Student: One residue stands out at this site on a bacterial HTH LytTR-type domain-containing protein: a loop arginine that meets the binder with both backbone and side chain. The target reads: MQVEVKLDPERKEIGIVVLAPAPSPELDELVRRLEAEQLSPLRGWQEDTMTLLPQSQLVRCYAQDKRVYATVDGGTVYLLRERLYELEEQLDRGKFVRISNGEIINLDKVTAVDLSLTGTIRMTLGEAGYAYVSRRYVKKIKEALQLERRWTR

The starting minibinder, 94 residues long, reads: GLAENYLNMSNSELADVARRYREQFASRDDTRLSPEELALMMALFVQAADELPDESASEAWTLGRELQRTGSRAIGERLAALLERRLEELERSQ

In silico complex, binder last:
């Protein structure tokens, strides 16, 4: 693999260009890895302590009492200073999905999907419990699930 | 089942469902909802909360999170009452 650096003073940010002879699974995986490395961890708060939260550890982000929280693997809860719509812009869109006005979940943490419940989709988030999709988001979530091969049901 | 019913219900119909749950829960003296009752309440709550204006939605999410954590019948009753009231208010304002 060859790496070339080009400097352009008109640029505002670092860019990456991948040159490949044809589409391939190796190219897709490389692009996915590069995109994941550009994603910043979130800043999670417990009282006066800030913890850097890698996105891979996040299970859900949710609104409660006019504040936004994140749950991570293991069940610890952190206060976030972002609003949910800002998190939608910051989080990896291939992994995180808004499921209601009050909640975003990480699809990588979903272990089961139940479509039989009263007009909603219920997702199991491993040991973190259930998440429920509101009817406003059901179409978006069904499309996301058909494009994701994260579960067999 | 009831899955298709919530998706296609008007806000008035959702309020009626909320009223029936409030009445059922109020007439009991147990402390916890069954897993099936909890799932049905959570499904109702999520549909209803997304219909409500911001302040009412915030109240609903607070109770809904607590209900999910505890399975408490008393909290289920309070959430059902809140949803009934707020959905009826929304219908009258339209």
């Amino acid at each position: 693999m060859q790496v070339e650096v080009k400097l352009d003073p008109e640029r505002k940010e670092i860019g990456i260009v991948v040159l490949a002879p044809a589409p391939s699974p190796e190219l897709d995986e490389l692009v996915r890895r590069l995109e994941a490395e550009q994603l910043s961890p979130l800043r999670g708060w417990q009282e006066d302590t800030m913890t850097l939260l890698p996105q891979s550890q996040l299970v859900r982000c949710y609104a409660q009492d006019k504040r936004v929280y994140a749950t991570v693997d293991g069940g610890t809860v952190y206060l976030l200073r972002e609003r949910l719509y800002e998190l939608e812009e910051q989080l990896d869109r291939g992994k995180f999905v808004r499921i209601s006005n009050g909640e975003i979940i990480n699809l990588d943490k979903v272990t089961a999907v139940d479509l039989s419940l009263t007009g909603t989709i219920r997702m199991t988030l491993g040991e973190a419990g259930y998440a429920y999709v509101s009817r406003r988001y059901v179409k978006k979530i069904k499309e996301a699930l058909q494009l994701e091969r994260r579960w067999t049901r | 089942g009831l899955a298709e019913n919530y998706l296609n219900m008007s806000n008035s119909e959702l309020a009626d469902v909320a009223r029936r749950y409030r009445e059922q829960f109020a007439s009991r003296d147990d402390t916890r909802l069954s897993p099936e009752e909890l799932a049905l309440m959570m499904a109702l709550f999520v549909q209803a909360a997304d219909e409500l204006p911001d302040e009412s939605a915030s109240e609903a999410w607070t109770l809904g999170r607590e209900l999910q954590r505890t399975g408490s019948r008393a909290i289920g009753e309070r959430l059902a009452a809140l949803l009934e009231r707020r959905l009826e208010e929304l219908e009258r304002s339209q």

How should I take the outcomes?

Tutor: Every structure and every effect on binding here is computed, with nothing measured. That arginine is the target's R135. Each design makes one swap in the parent, the best binder so far.

Student: What does R to E at position 65 do?

Tutor: The modelled interface deteriorates sharply. In helix 3, the binder's R65 lies against the target's Y62 and Q64 and pairs with E103, despite the like charge of R60 nearby. Glutamate pairs with R60 instead but gives up Y62 and E103, apparently a poor trade.

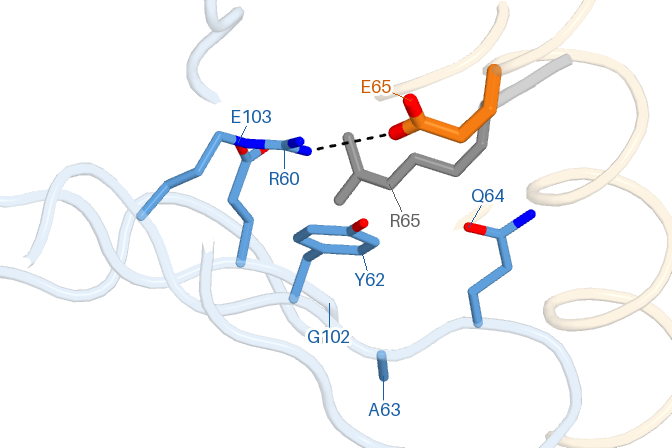
R to E at position 65 near target R60, Y62, Q64 and E103, with the old side chain gray, the new orange and target residues blue. Each close-up shows one of several predicted models, with close polar atoms joined by dashes; the text counts only contacts that most of the models share.

Student: And M to F at position 42, in helix 2?

Tutor: A predicted loss. Both side chains rest on the target's Y132, so the contacts say little. Flexible methionine may fit better than a rigid ring.

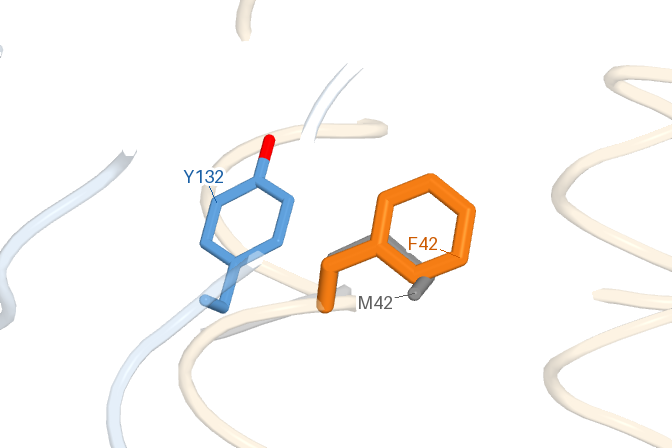
M to F at position 42, beside target Y132.

Student: Further along that helix, E to S at position 51?

Tutor: It is expected to be a weaker binder. Glutamate forms salt bridges with the target's R135 and R136, while short, neutral serine holds neither.

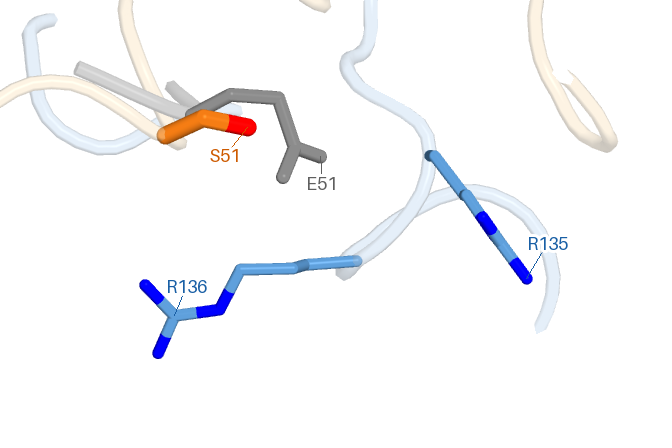
E to S at position 51, with target R135 and R136.

Student: How about A to F at position 39?

Tutor: The modelled interface deteriorates. This helix 2 alanine sits against the target's L117. Phenylalanine reaches S116, R122 and Y132 instead, and the binder's A43 also loses L117. The bulk probably spoils a close fit.

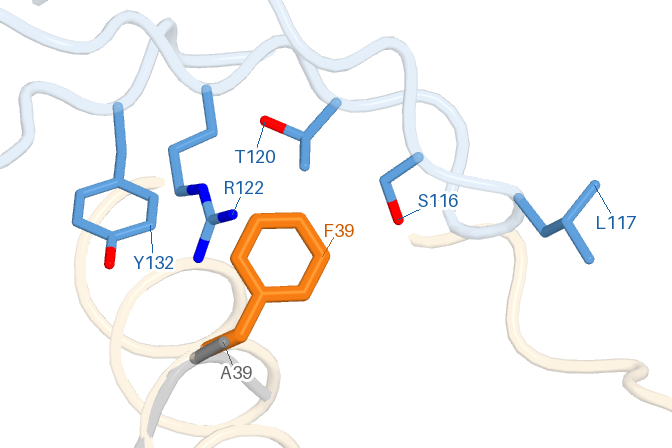
A to F at position 39, among target S116, L117, R122 and Y132.

Student: E to K at position 51?

Tutor: That brings a predicted loss. Lysine puts positive charge by two target arginines and keeps neither salt bridge. The binder's Y6 and M9 also lose backbone hydrogen bonds to R135.

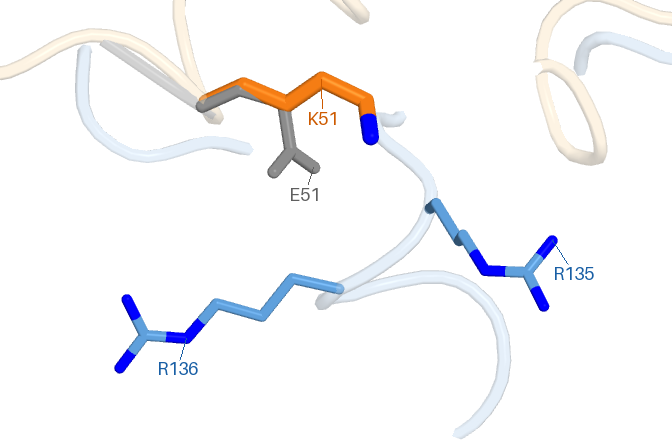
E to K at position 51, near target R135 and R136.

Student: What about V to N at position 46?

Tutor: A much weaker binder is expected. Valine, in helix 2, lies against the target's Y132 and S134; asparagine retains only Y132. A polar amide probably suits this sheltered spot poorly.

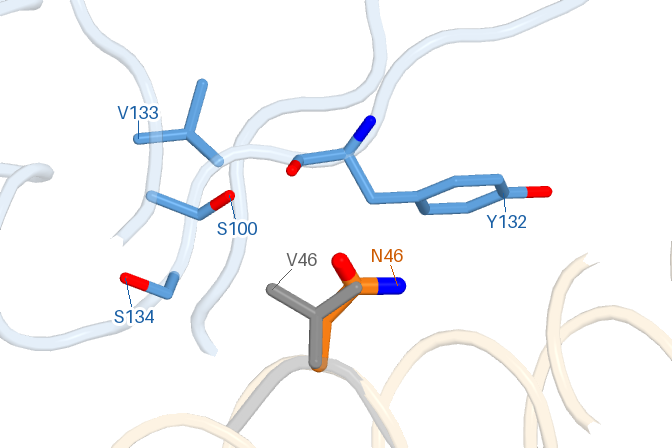
V to N at position 46, with target Y132 and S134.

Student: And E to H at position 51?

Tutor: The predicted loss is large. Histidine also forfeits both salt bridges, so all three replacements point to a need for negative charge. The contacts don't explain why it fares worst.

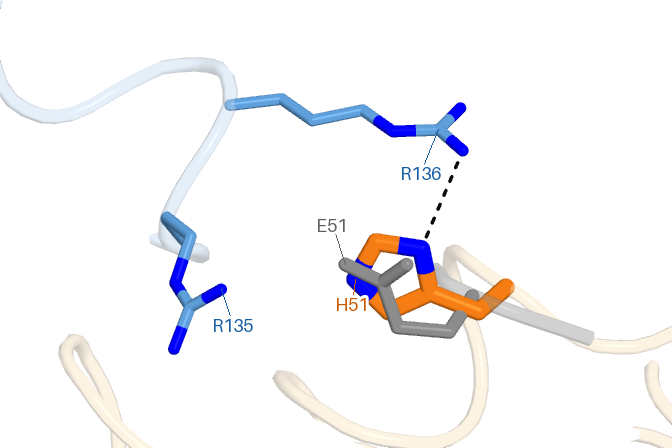
E to H at position 51, facing target R135 and R136.

Student: Next door, D to K at position 50?

Tutor: The modelled interface deteriorates severely, and the binder can no longer be placed reliably. Aspartate nestles against the target's S100, N101 and S134, hydrogen bonding to S134 and the N101 backbone. Long, positive lysine presumably cannot stand in as an acceptor there.

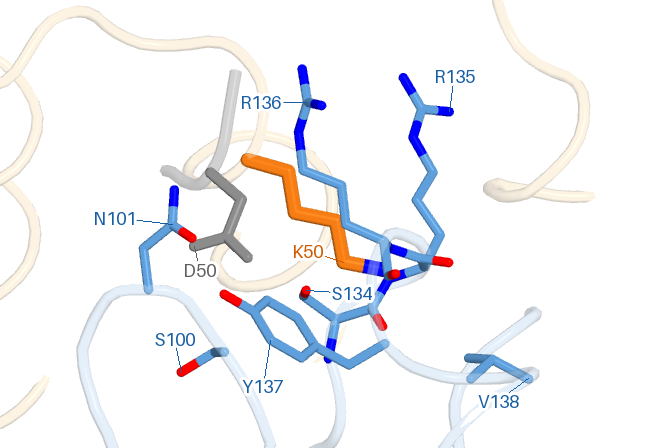
D to K at position 50, with the variant laid onto the parent's pose near target S100, N101, S134 and R136.

Student: A to N at position 3, in the opening loop?

Tutor: This is expected to be a stronger binder, and it becomes the parent. Neither residue keeps hold of the target. Elsewhere, the binder's A43 gains contact with T120 and V46 with V133, while L2 loosens from T118. Any benefit seems indirect.

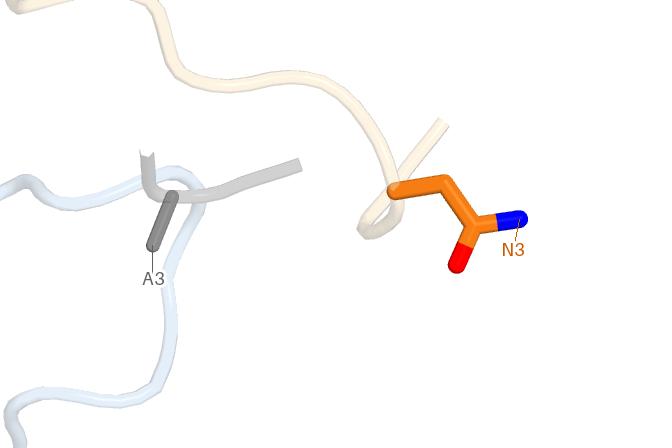
A to N at position 3, with the old binder laid onto the new pose and no target residue close enough to draw.

Student: With N3 in place, L to D at position 14?

Tutor: A large predicted loss. The helix 1 leucine only grazes the target's R135, and aspartate makes a salt bridge with it. Yet the binder's L40 and A43 both lose L117. Leucine may support the binder's own fold.

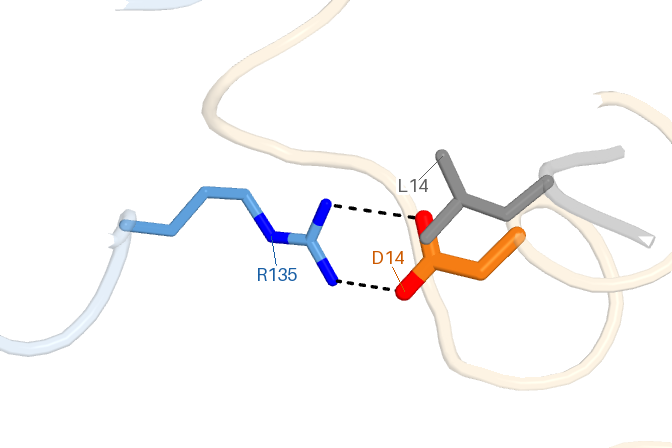
L to D at position 14, beside target R135.

Student: M to E at position 9?

Tutor: The modelled interface deteriorates badly. This loop position keeps its backbone hydrogen bond to the target's R135, but the binder's L7 loses its own, and L40 and A43 leave L117. Perhaps methionine steadies the loop.

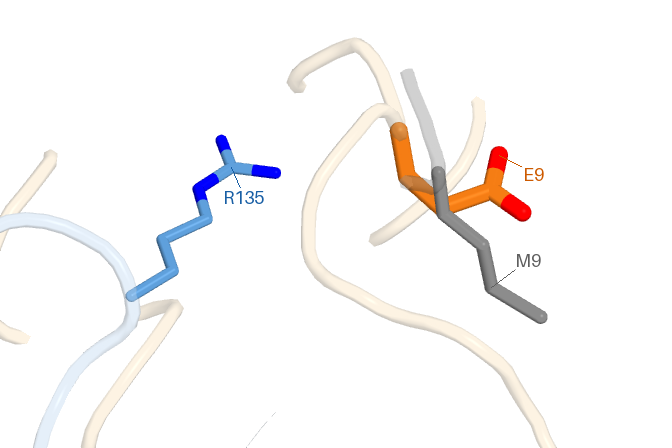
M to E at position 9, near target R135.

Student: What does A to F at position 39 do in this parent?

Tutor: Here a far weaker binder is expected. The ring again trades the target's L117 for S116, R122 and Y132, and both L40 and A43 of the binder lose L117 too. Reaching more residues need not mean fitting better.

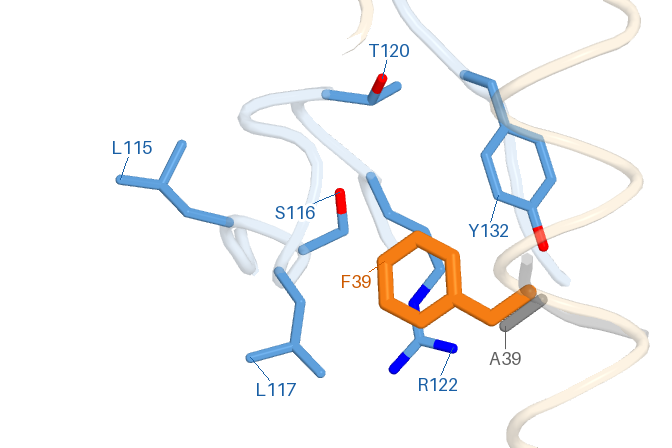
A to F at position 39 in the N3 parent, with target S116, L117, R122 and Y132.

Student: L to I at position 40?

Tutor: It gives a predicted loss. Leucine reaches from helix 2 to the target's L117; isoleucine, branching nearer the backbone, does not. The binder's L2 picks up L117, seemingly without compensating.

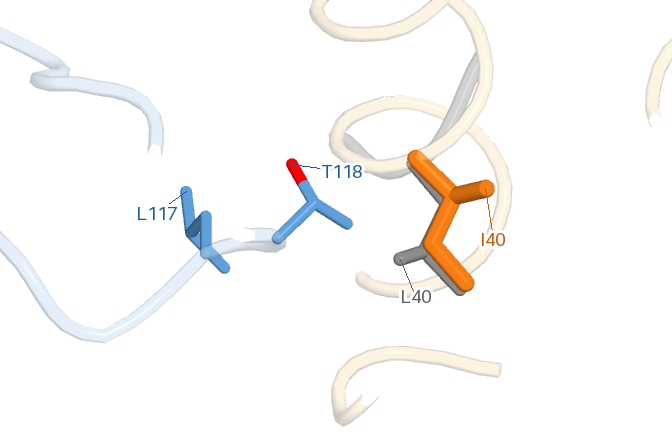
L to I at position 40, by target L117 and T118.

Student: Y to L at position 6?

Tutor: The modelled interface is about as good as before, and the parent stays. Leucine preserves the contact with the target's T118 and the backbone hydrogen bonds to T118 and R135, suggesting the ring is dispensable.

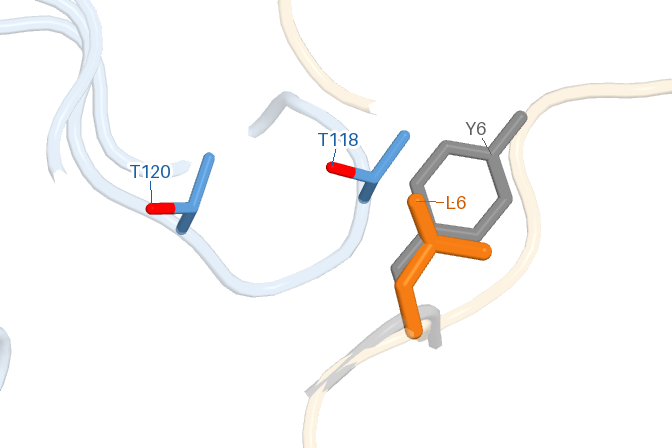
Y to L at position 6, with target T118 and T120.

Student: Its neighbour, L to D at position 7?

Tutor: The predicted loss is steep. Leucine lies against the target's G119 and R135, whereas aspartate merely brushes them, and the binder's Y6 loses T118. Nonpolar bulk seems more useful here than a charge opposite to arginine's.

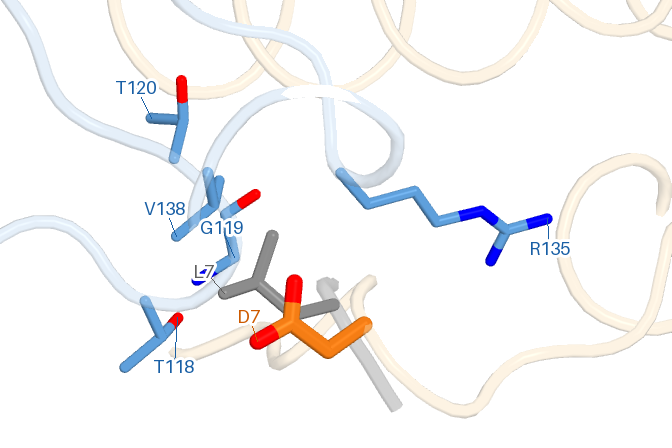
L to D at position 7, near target T118, G119 and R135.

Student: L to I at position 2?

Tutor: Predicted binding is essentially unchanged, so the swap is not kept. Leucine only skims the target's T118 and isoleucine makes no lasting contact, so little seems at stake.

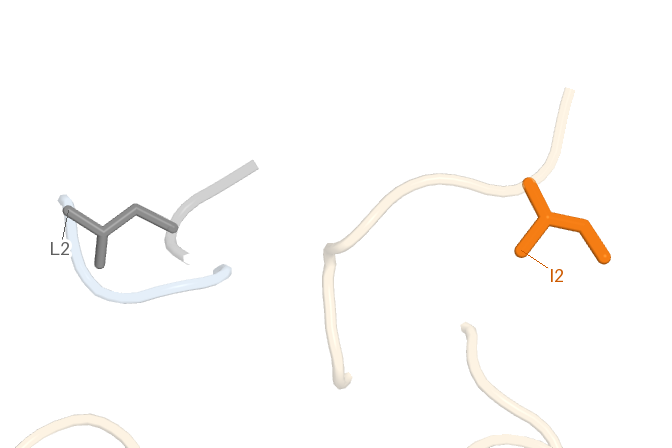
L to I at position 2, with the old binder laid onto the new pose and no target residue near enough to show.

Student: A to P at position 43?

Tutor: A weaker binder is expected. Alanine fits against the target's L117 and T120; proline meets Y132 instead, and the binder's opening loop loses contacts with T118 and G119. Proline lacks a backbone NH and may distort helix 2.

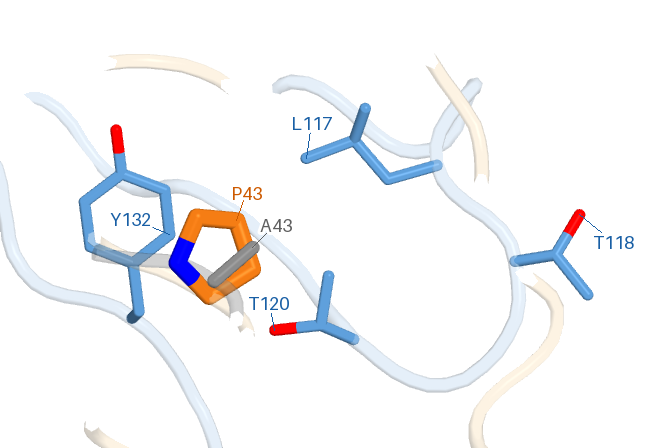
A to P at position 43, among target L117, T120 and Y132.

Student: W to R at position 61?

Tutor: The modelled interface improves, making this the parent. Tryptophan, in helix 3, touches the target's S100 and G102; arginine touches A63 and G102. A flexible, polar side chain may suit this spot, but the contacts don't settle it, especially as the binder's R65 loses its salt bridge to E103.

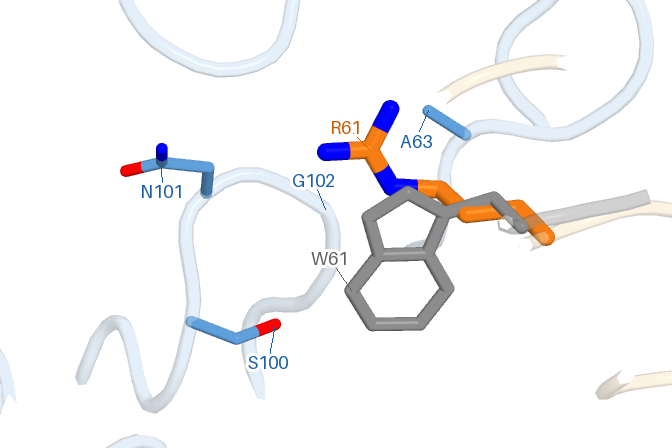
W to R at position 61, with target A63, S100 and G102.

Student: Which design is best overall?

Tutor: That one, carrying A to N at position 3 and W to R at position 61. Its modelled interface is confident, and it is expected to be a much stronger binder than the start: GLNENYLNMSNSELADVARRYREQFASRDDTRLSPEELALMMALFVQAADELPDESASEARTLGRELQRTGSRAIGERLAALLERRLEELERSQ

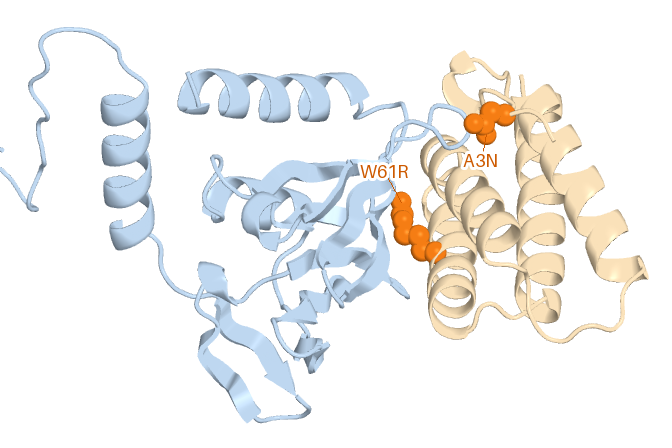
The final complex, with the target pale blue, the binder pale orange and side chains differing from the start as orange spheres.

Student: So what does this target want from a binder?

Tutor: The predictions favor a helix 2 with acids at 50 and 51, the first hydrogen bonding to the target's N101 and S134, the second pairing with R135 and R136. Around the target's L117 and Y132, they favor alanines at binder positions 39 and 43, leucine at 40, methionine at 42 and valine at 46. Elsewhere in the binder, they prefer asparagine at 3, arginines at 61 and 65, and nonpolar residues at 7, 9 and 14, while 2 and 6 tolerate the swaps tried.

They argue against bulk at 39, proline at 43, a polar amide at 46 and removing either acid. They also disfavor trading those nonpolar residues for acids near the target's R135, even when a salt bridge forms.